A binder to this site on the MIT domain-containing protein from Parascaris had to cover a few hydrophobic side chains set among many charged ones. Burying the former is favorable, but any charge stripped of water along the way needs a new partner. The binder was a nanobody, numbered here sequentially along its chain.

Target sequence: LDATMATSEYIDDLFAEAFACFEQGLCYDEIDDSDNAIAIYERGLKLVKEAENAKNVKKSELYKNIIKIRKKVEMRIKELKLERSKITTKKATTSQDEKSIDNQKDNIVKVELRQQLESMS

Starting nanobody: QVQLVESGGGSVQAGGSLRLSCAASGSDEPPDAMGWYRQAPGKQRELVAAILIRGATAYADFVKGRFTISRDNAKNTVYLQMNSLKPEDTAVYYCKAIQYSSDYSGDKDDYWGQGTQVTVSS

Folding the sequences together gives this model.
Amino acid sequence: LDATMATSEYIDDLFAEAFACFEQGLCYDEIDDSDNAIAIYERGLKLVKEAENAKNVKKSELYKNIIKIRKKVEMRIKELKLERSKITTKKATTSQDEKSIDNQKDNIVKVELRQQLESMS
Amino acid sequence: QVQLVESGGGSVQAGGSLRLSCAASGSDEPPDAMGWYRQAPGKQRELVAAILIRGATAYADFVKGRFTISRDNAKNTVYLQMNSLKPEDTAVYYCKAIQYSSDYSGDKDDYWGQGTQVTVSS
Repeated sequence: LDATMATSEYIDDLFAEAFACFEQGLCYDEIDDSDNAIAIYERGLKLVKEAENAKNVKKSELYKNIIKIRKKVEMRIKELKLERSKITTKKATTSQDEKSIDNQKDNIVKVELRQQLESMS
Repeated sequence: QVQLVESGGGSVQAGGSLRLSCAASGSDEPPDAMGWYRQAPGKQRELVAAILIRGATAYADFVKGRFTISRDNAKNTVYLQMNSLKPEDTAVYYCKAIQYSSDYSGDKDDYWGQGTQVTVSS
């Protein structure tokens, strides 16, 4: 990448693309596709790291929000990888039938990530 | 309280296309997430595609490239465009909606439609 073009517009474009990755990762997360969720979340993190290499990254108005979101994405990836490793030790219980209407609590890290993504819209 | 009505199913030859629709009613706000599931005879119900209120989409691996989910928030409707249909796609397709609490407590409600039959002949 040409570092001499590290304008605030370039940095903001990387952050926008990272944000889109995090939104798509959340969608995969919502459908319990952890492998795709992790892959897309990690793509977004790579874009944030690339933007953070730029000298003026802290001048971007998006910087504080993206860093908060990055932290939640990192936490969520760790959770998903841990759950994946638990599945490889596979328990013998059968899946329960789906409920027609269901009041449930969602994962707290996912809730907080959703909240932070919505606050940037 | 949210009610989901699917339409657009039917019979088609392999390689053909169908477009499913699912209209949501009974709520002032569009659902936070909507999606499609399918269930073939003797099989478990499986996710096909999902879309969030802000437009992010996800697809099960088996449909990537052939199906496209979209939504019209003004009409509270989600669509599934199904191209290059195969006999293996034969199933009842169900719409699902998720409404999250606005207080970010993690509370959510799931809603299901009655299903629409898709039949793909070889």

All structures and effects on binding below were estimates from a structure prediction model, and none was measured.

At the start, the binder's CDR2 lay against target Glu23, Leu26, Cys27 and Tyr28, while CDR3 reached the stretch from target Gln104 to Glu118. Each mutant was compared with the parent, the best design up to that point.

## D32N/D103P/G106N

Binder Asp32 sat near the like-charged target Glu118, Asp103 had no steady contact, and Gly106 hydrogen-bonded backbone to backbone with target Asp106. Predicted affinity was higher, and this mutant became the parent.

The pose shifted, costing binder Arg54 its salt bridges. Asn32 made no steady contact, the Pro103 backbone bonded to target Arg114, and Asn106 packed against target Lys110 while bonding to Arg114 and the backbone of Asp106 and Asn107. Reduced repulsion, a stiffer loop and new hydrogen bonds could all have contributed.

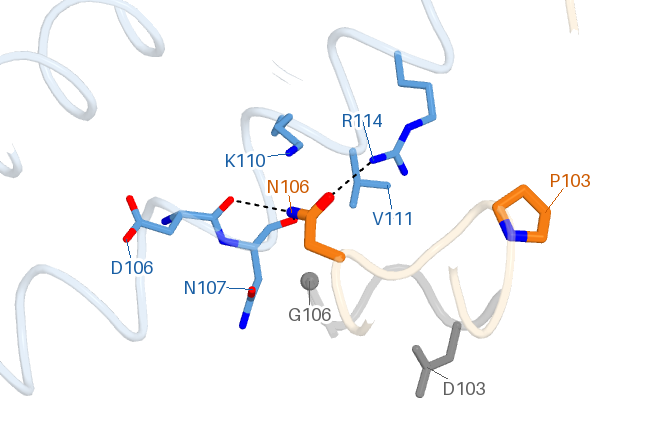
G106N and D103P (old binder overlaid on the new pose) near target Asp106, Lys110 and Arg114, with old side chains gray, new ones orange and target residues blue. Only one of the repeated predictions is pictured each time, with dashes for its possible hydrogen bonds; the text goes by what most predictions agree on, which may be fewer bonds.

## A56I/K108H

Binder Ala56 rested on target Glu23, and Lys108 formed a salt bridge with target Asp32. The modelled interaction got weaker. Ile56 still met Glu23, but His108 only grazed Asp32. Histidine is shorter and mostly neutral, so the lost charge pair was a plausible cause.

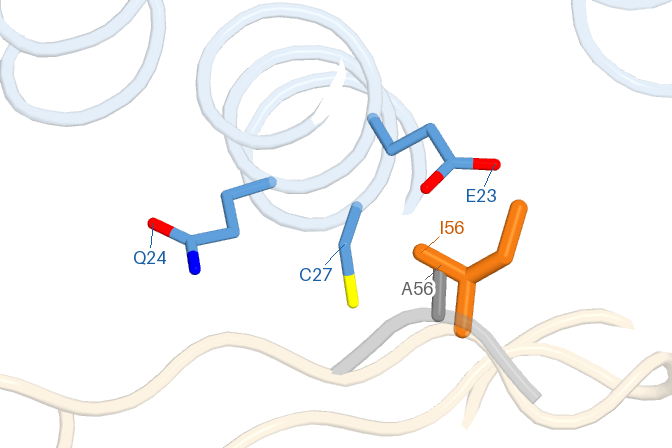
A56I beside target Glu23, Gln24 and Cys27.

## A58L/I98Q

Binder Ala58 lay against target Cys27 and Tyr28, and Ile98 against target Ile31. Predicted affinity was much lower. Both new side chains reached Ile31, but the pose moved and CDR2 lost its packing with target Glu23, Leu26 and Glu118. Leucine may have wedged the surfaces apart, while glutamine brought a polar amide to a hydrophobic spot.

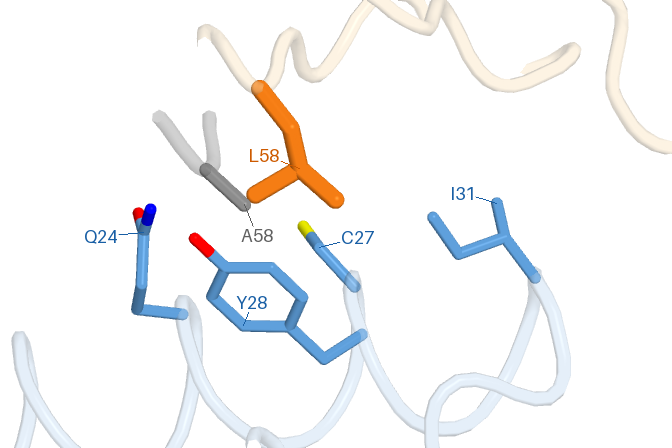
A58L with target Cys27, Tyr28 and Ile31.

## A56I/Y100F

Binder Ala56 touched target Glu23, while Tyr100 packed against target Glu30 and hydrogen-bonded to it and Lys110. The pair was expected to reduce affinity. Ile56 kept its contact, but Phe100 lost both bonds and only skimmed the target. As in the earlier A56I mutant, binder Leu47 left target Ile31, so the shared isoleucine may have been partly responsible.

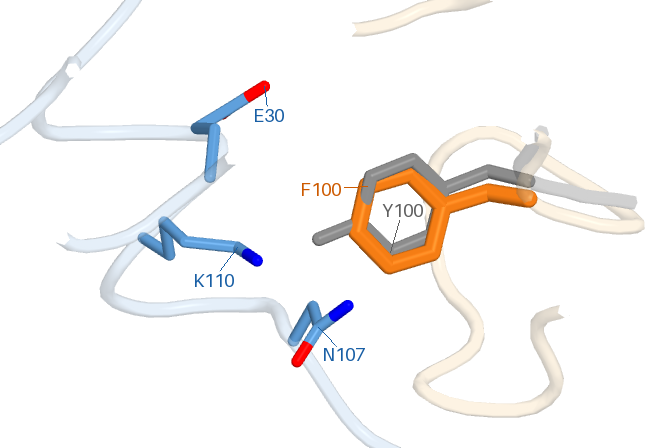
Y100F near target Glu30, Asn107 and Lys110, with the old binder overlaid on the new pose.

## L52S/Y104L

Binder Leu52 covered target Leu26, Cys27 and Glu30, and Tyr104 leaned on target Gln115. The modelled interaction got far weaker, and the nanobody could not be placed reliably. A small, polar serine would probably leave the hydrophobic patch uncovered, though Y104L may have added to the loss.

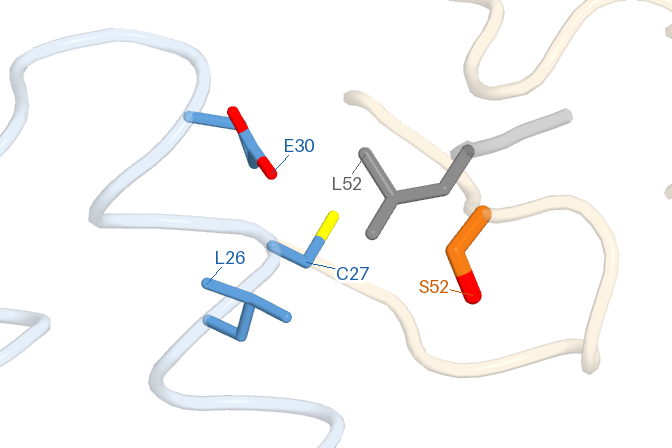
L52S with target Leu26, Cys27 and Glu30.

## A50L/A58F

Binder Ala50 met target Ile31, and Ala58 met target Cys27 and Tyr28. Predicted affinity fell sharply, leaving no trustworthy pose. Where a methyl group already reaches the target, a larger side chain is likely to collide with it.

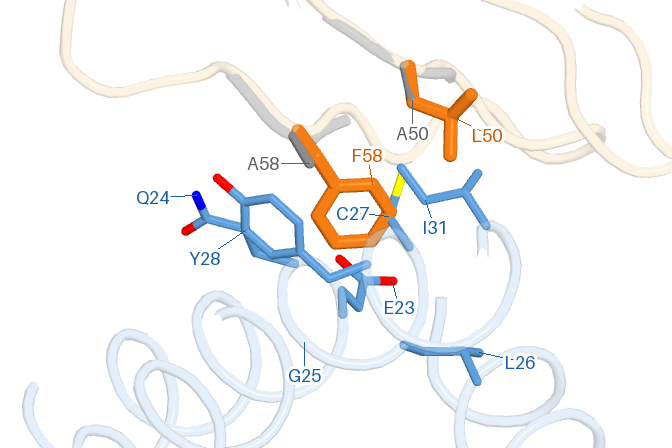
A58F and A50L laid onto the parent's pose, near target Cys27, Tyr28 and Ile31.

## Y59F/S105N

Both old binder residues bonded through their backbones, Tyr59 to target Tyr28 and Ser105 to target Arg114. Predicted affinity was essentially unchanged, and the parent was kept. Phe59 retained its bond, which needed no hydroxyl. Asn105 merely brushed target Asn107, suggesting that the bond at 105 mattered little.

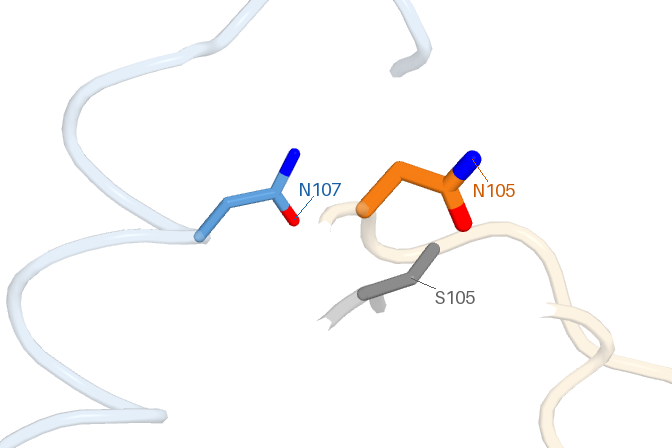
S105N beside target Asn107, with the old binder overlaid on the new pose.

## R54S/A56G/T57A

Binder Arg54 packed against target Glu118 and Ala56 against Glu23, while Thr57 grazed target Gln24 and Cys27. These mutations were expected to reduce affinity. All three smaller residues made only marginal contact, and binder Ile98 lost target Ile31. Trimming them together probably removed too much packing surface.

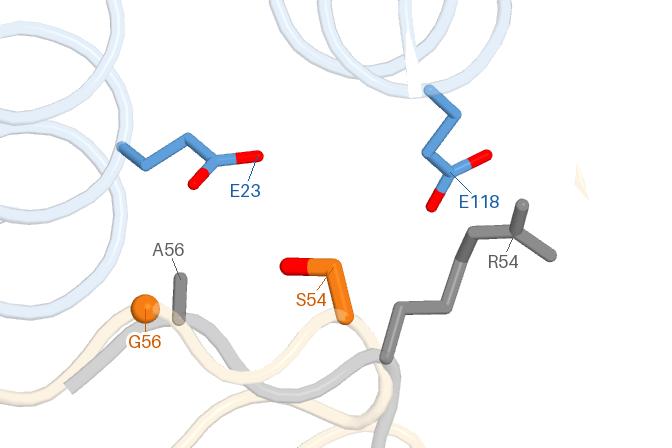
A56G and R54S with target Glu23 and Glu118.

## P30G/P103G

Binder Pro30 had no steady contact, and the Pro103 backbone bonded to target Arg114. Predicted affinity was lower. Gly30 remained out of contact, Gly103 just reached target Val111, and binder Asn106 lost its hold on target Lys110 and the Asn107 backbone. Glycine frees a backbone that proline restrains, so the loops may have become harder to order.

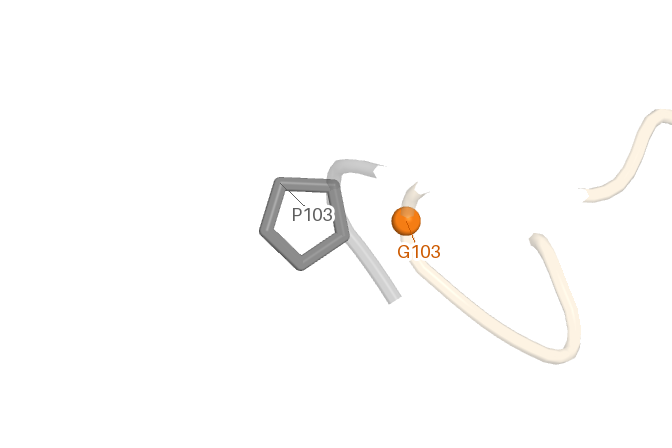
P103G, with the old binder overlaid on the new pose and no target residue close enough to draw.

## R54T/K108R

Binder Arg54 lay on target Glu118, and Lys108 paired with target Asp32. The modelled interaction got stronger, making this the new parent.

Thr54 packed against target Glu118 and Ser121. Arg108 kept the salt bridge and added a hydrogen bond to the target Glu30 backbone, despite approaching the positive target Lys110. A guanidinium group can serve several acceptors at once, which may explain the gain, although neither mutation was tested alone.

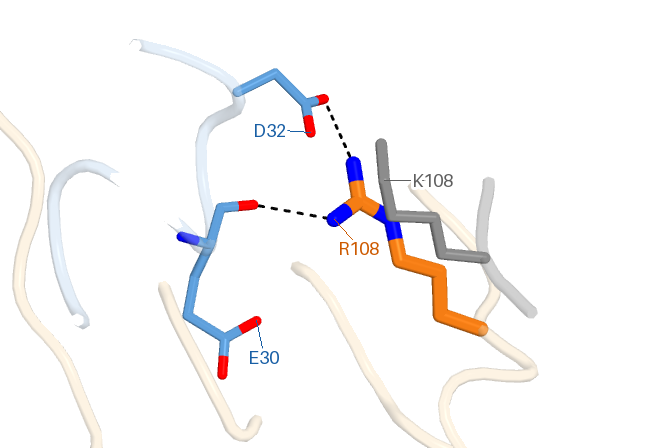
K108R with target Glu30 and Asp32.

## I53R/Y100L/N106T

Binder Ile53 grazed target Glu118, and Tyr100 packed against and bonded to target Glu30 and Arg114. Binder Asn106 bonded to Arg114 and the target Asn107 backbone. Predicted affinity came out lower.

Arg53 found no steady partner, and Leu100 kept only the packing with Arg114. Thr106 traded asparagine's contacts for packing and a backbone bond with target Asp106. The lost hydrogen bonds at either 100 or 106 could have been responsible.

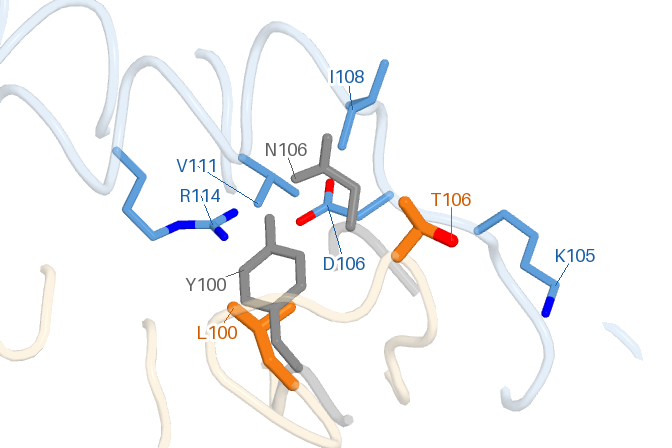
N106T and Y100L near target Asp106 and Arg114, with the old binder overlaid on the new pose.

## L52P/A56V/Y104F

Binder Leu52 covered target Leu26, Cys27 and Glu30, Ala56 touched Glu23, and Tyr104 lightly met Val111 and Gln115. The combination was expected to reduce affinity greatly, and no dependable pose emerged. Proline would remove much of leucine's surface and could distort CDR2, while valine may have crowded position 56.

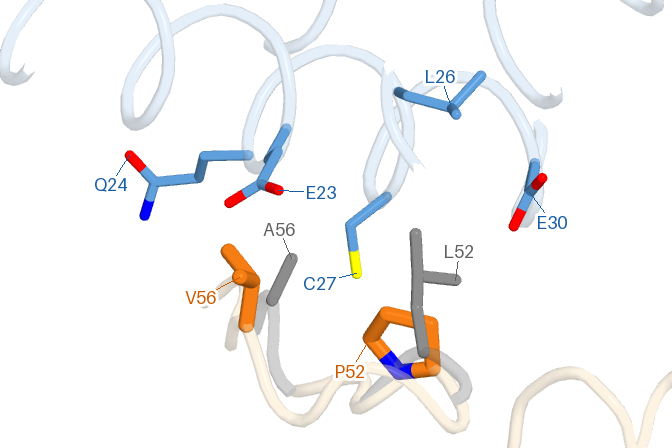
L52P and A56V near target Glu23, Leu26, Cys27 and Glu30.

## I53R/Y100L

These two mutations returned with binder Asn106 left intact. As before, Ile53 skimmed target Glu118, and Tyr100 bonded to target Glu30 and Arg114. Predicted affinity was higher, and the mutant became the parent.

Arg53 had no steady contact and Leu100 simply packed against Arg114, so the contacts did not explain the gain. The comparison did single out N106T as the harmful mutation in the earlier triple mutant, and showed that the tyrosine's hydrogen bonds were dispensable here.

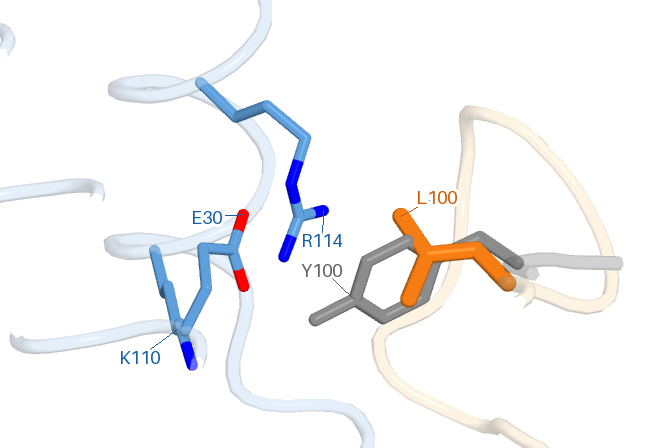
Y100L with target Glu30, Lys110 and Arg114.

## L52Y/A56G

Binder Leu52 sat on target Leu26, Cys27 and Glu30, and Ala56 on Glu23. The modelled interaction weakened. Tyr52 kept leucine's partners, reached target Arg114 and hydrogen-bonded to Glu118, whereas Gly56 made only glancing contacts. The extra contacts may not have repaid the lost methyl group, or the ring may have fitted less well.

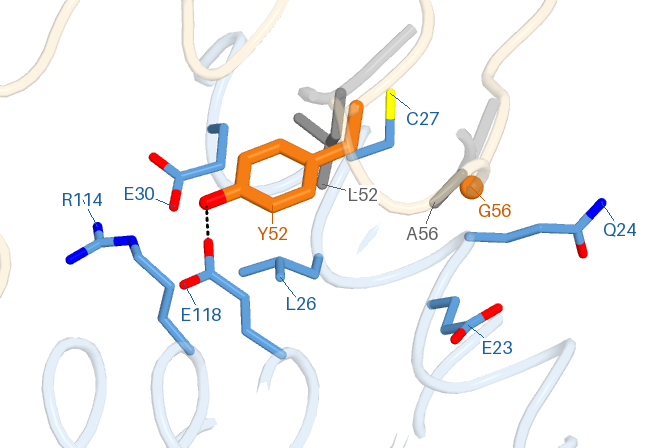
L52Y and A56G among target Glu23, Leu26, Cys27, Arg114 and Glu118.

## Y59S/Y104F

Binder Tyr59 bonded through its backbone to target Tyr28, and Tyr104 brushed target Val111 and Gln115. Predicted affinity stayed about level, so the parent remained. Both replacements preserved those contacts. Position 59 apparently needed only its backbone, and Y104F now seemed an unlikely cause of the loss in L52P/A56V/Y104F.

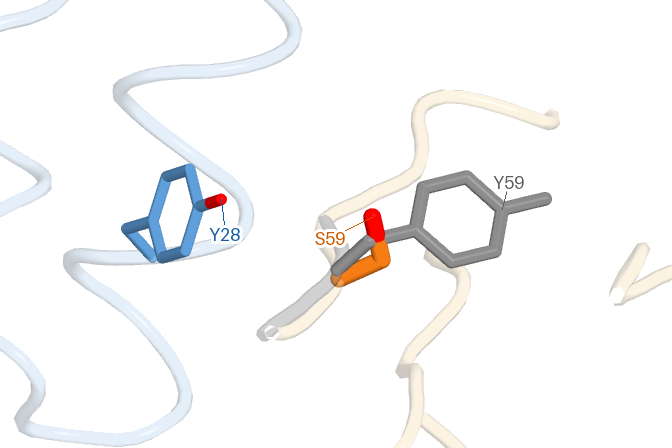
Y59S beside target Tyr28.

## I98T/S105P/D107Y

Binder Ile98 packed against target Ile31. Binder Ser105 grazed target Asp106, Val111 and Arg114, and Asp107 grazed Asp106. Predicted affinity was far lower.

Thr98 lost Ile31, and Pro105 and Tyr107 made only slight contact. Between them, binder Asn106 let go of target Lys110 and Arg114. Both lost hydrophobic packing and a reshaped loop were plausible causes.

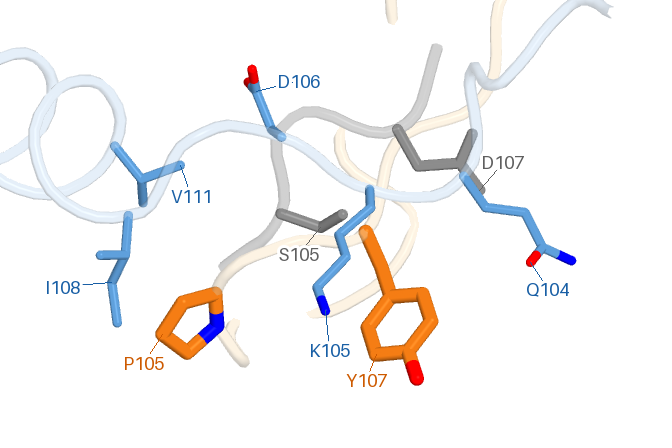
S105P and D107Y near target Gln104, Asp106 and Val111.

## Y104R/N106G

Binder Tyr104 skimmed target Val111 and Gln115. Asn106 packed against target Lys110 and bonded to Arg114 and the backbone of Lys105 and Asn107. The modelled interaction got much weaker.

Arg104 had no steady contact, Gly106 kept only faint ones, and binder Pro103 lost a backbone bond to target Gln115. Removing the amide probably unmoored the loop, and arginine may also have been unwelcome near this basic stretch.

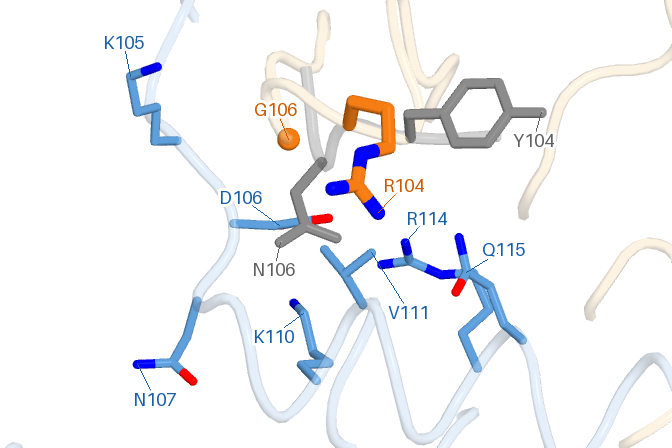
N106G and Y104R near target Lys105, Asn107, Lys110, Val111 and Arg114.

## T57Y/N106V

Binder Thr57 lay at the fringe of target Gln24 and Cys27, while Asn106 held target Lys105, Asn107, Lys110 and Arg114. The mutations were expected to reduce affinity substantially.

Tyr57 stayed at the fringe. Val106 packed against target Lys105, Asp106 and Ile108 and made a backbone bond to Asp106. Like threonine, it was branched and lacked the amide, the likely reason it failed to reproduce asparagine's bonds.

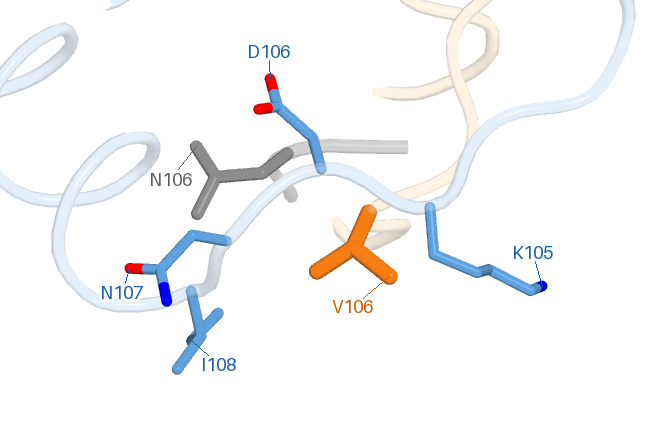
N106V with target Lys105, Asp106 and Ile108, the old binder overlaid on the new pose.

## What this target wants

The best design carried D32N/I53R/R54T/Y100L/D103P/G106N/K108R. Its interface was confidently modelled, and its predicted affinity was far higher than at the start.

Final nanobody: QVQLVESGGGSVQAGGSLRLSCAASGSDEPPNAMGWYRQAPGKQRELVAAILRTGATAYADFVKGRFTISRDNAKNTVYLQMNSLKPEDTAVYYCKAIQLSSPYSNDRDDYWGQGTQVTVSS

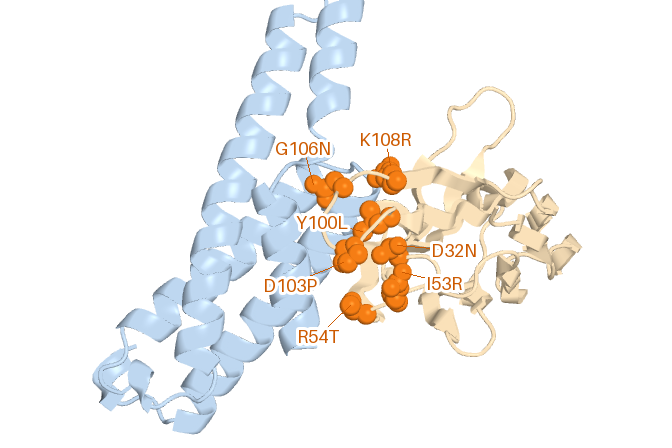
The whole final complex, with the target pale blue, the binder pale orange and the changed side chains as orange spheres.

The predictions favored a close-fitting hydrophobic core: binder Leu52 over target Leu26 and Cys27, binder Leu47, Ala50 and Ile98 around target Ile31, and small alanines at binder 56 and 58 against target Glu23, Cys27 and Tyr28. Binder Thr54 and Leu100 packed against target Glu118 and Arg114, respectively, without needing to pair with their charges.

In CDR3, they favored asparagine at 106 to bond with target Arg114 and the nearby backbone, proline at 103, probably for rigidity, and arginine at 108 to engage target Asp32 and the Glu30 backbone. Binder position 59 tolerated quite different side chains.

They disfavored extra bulk at binder 50, 56 and 58, glycine at 56 or 103, polar residues at 98, loss of the charge at 108, and every replacement tried for Leu52 or Asn106. Because mutations came in groups, most of these preferences remained inferences, with Asn106 the best supported.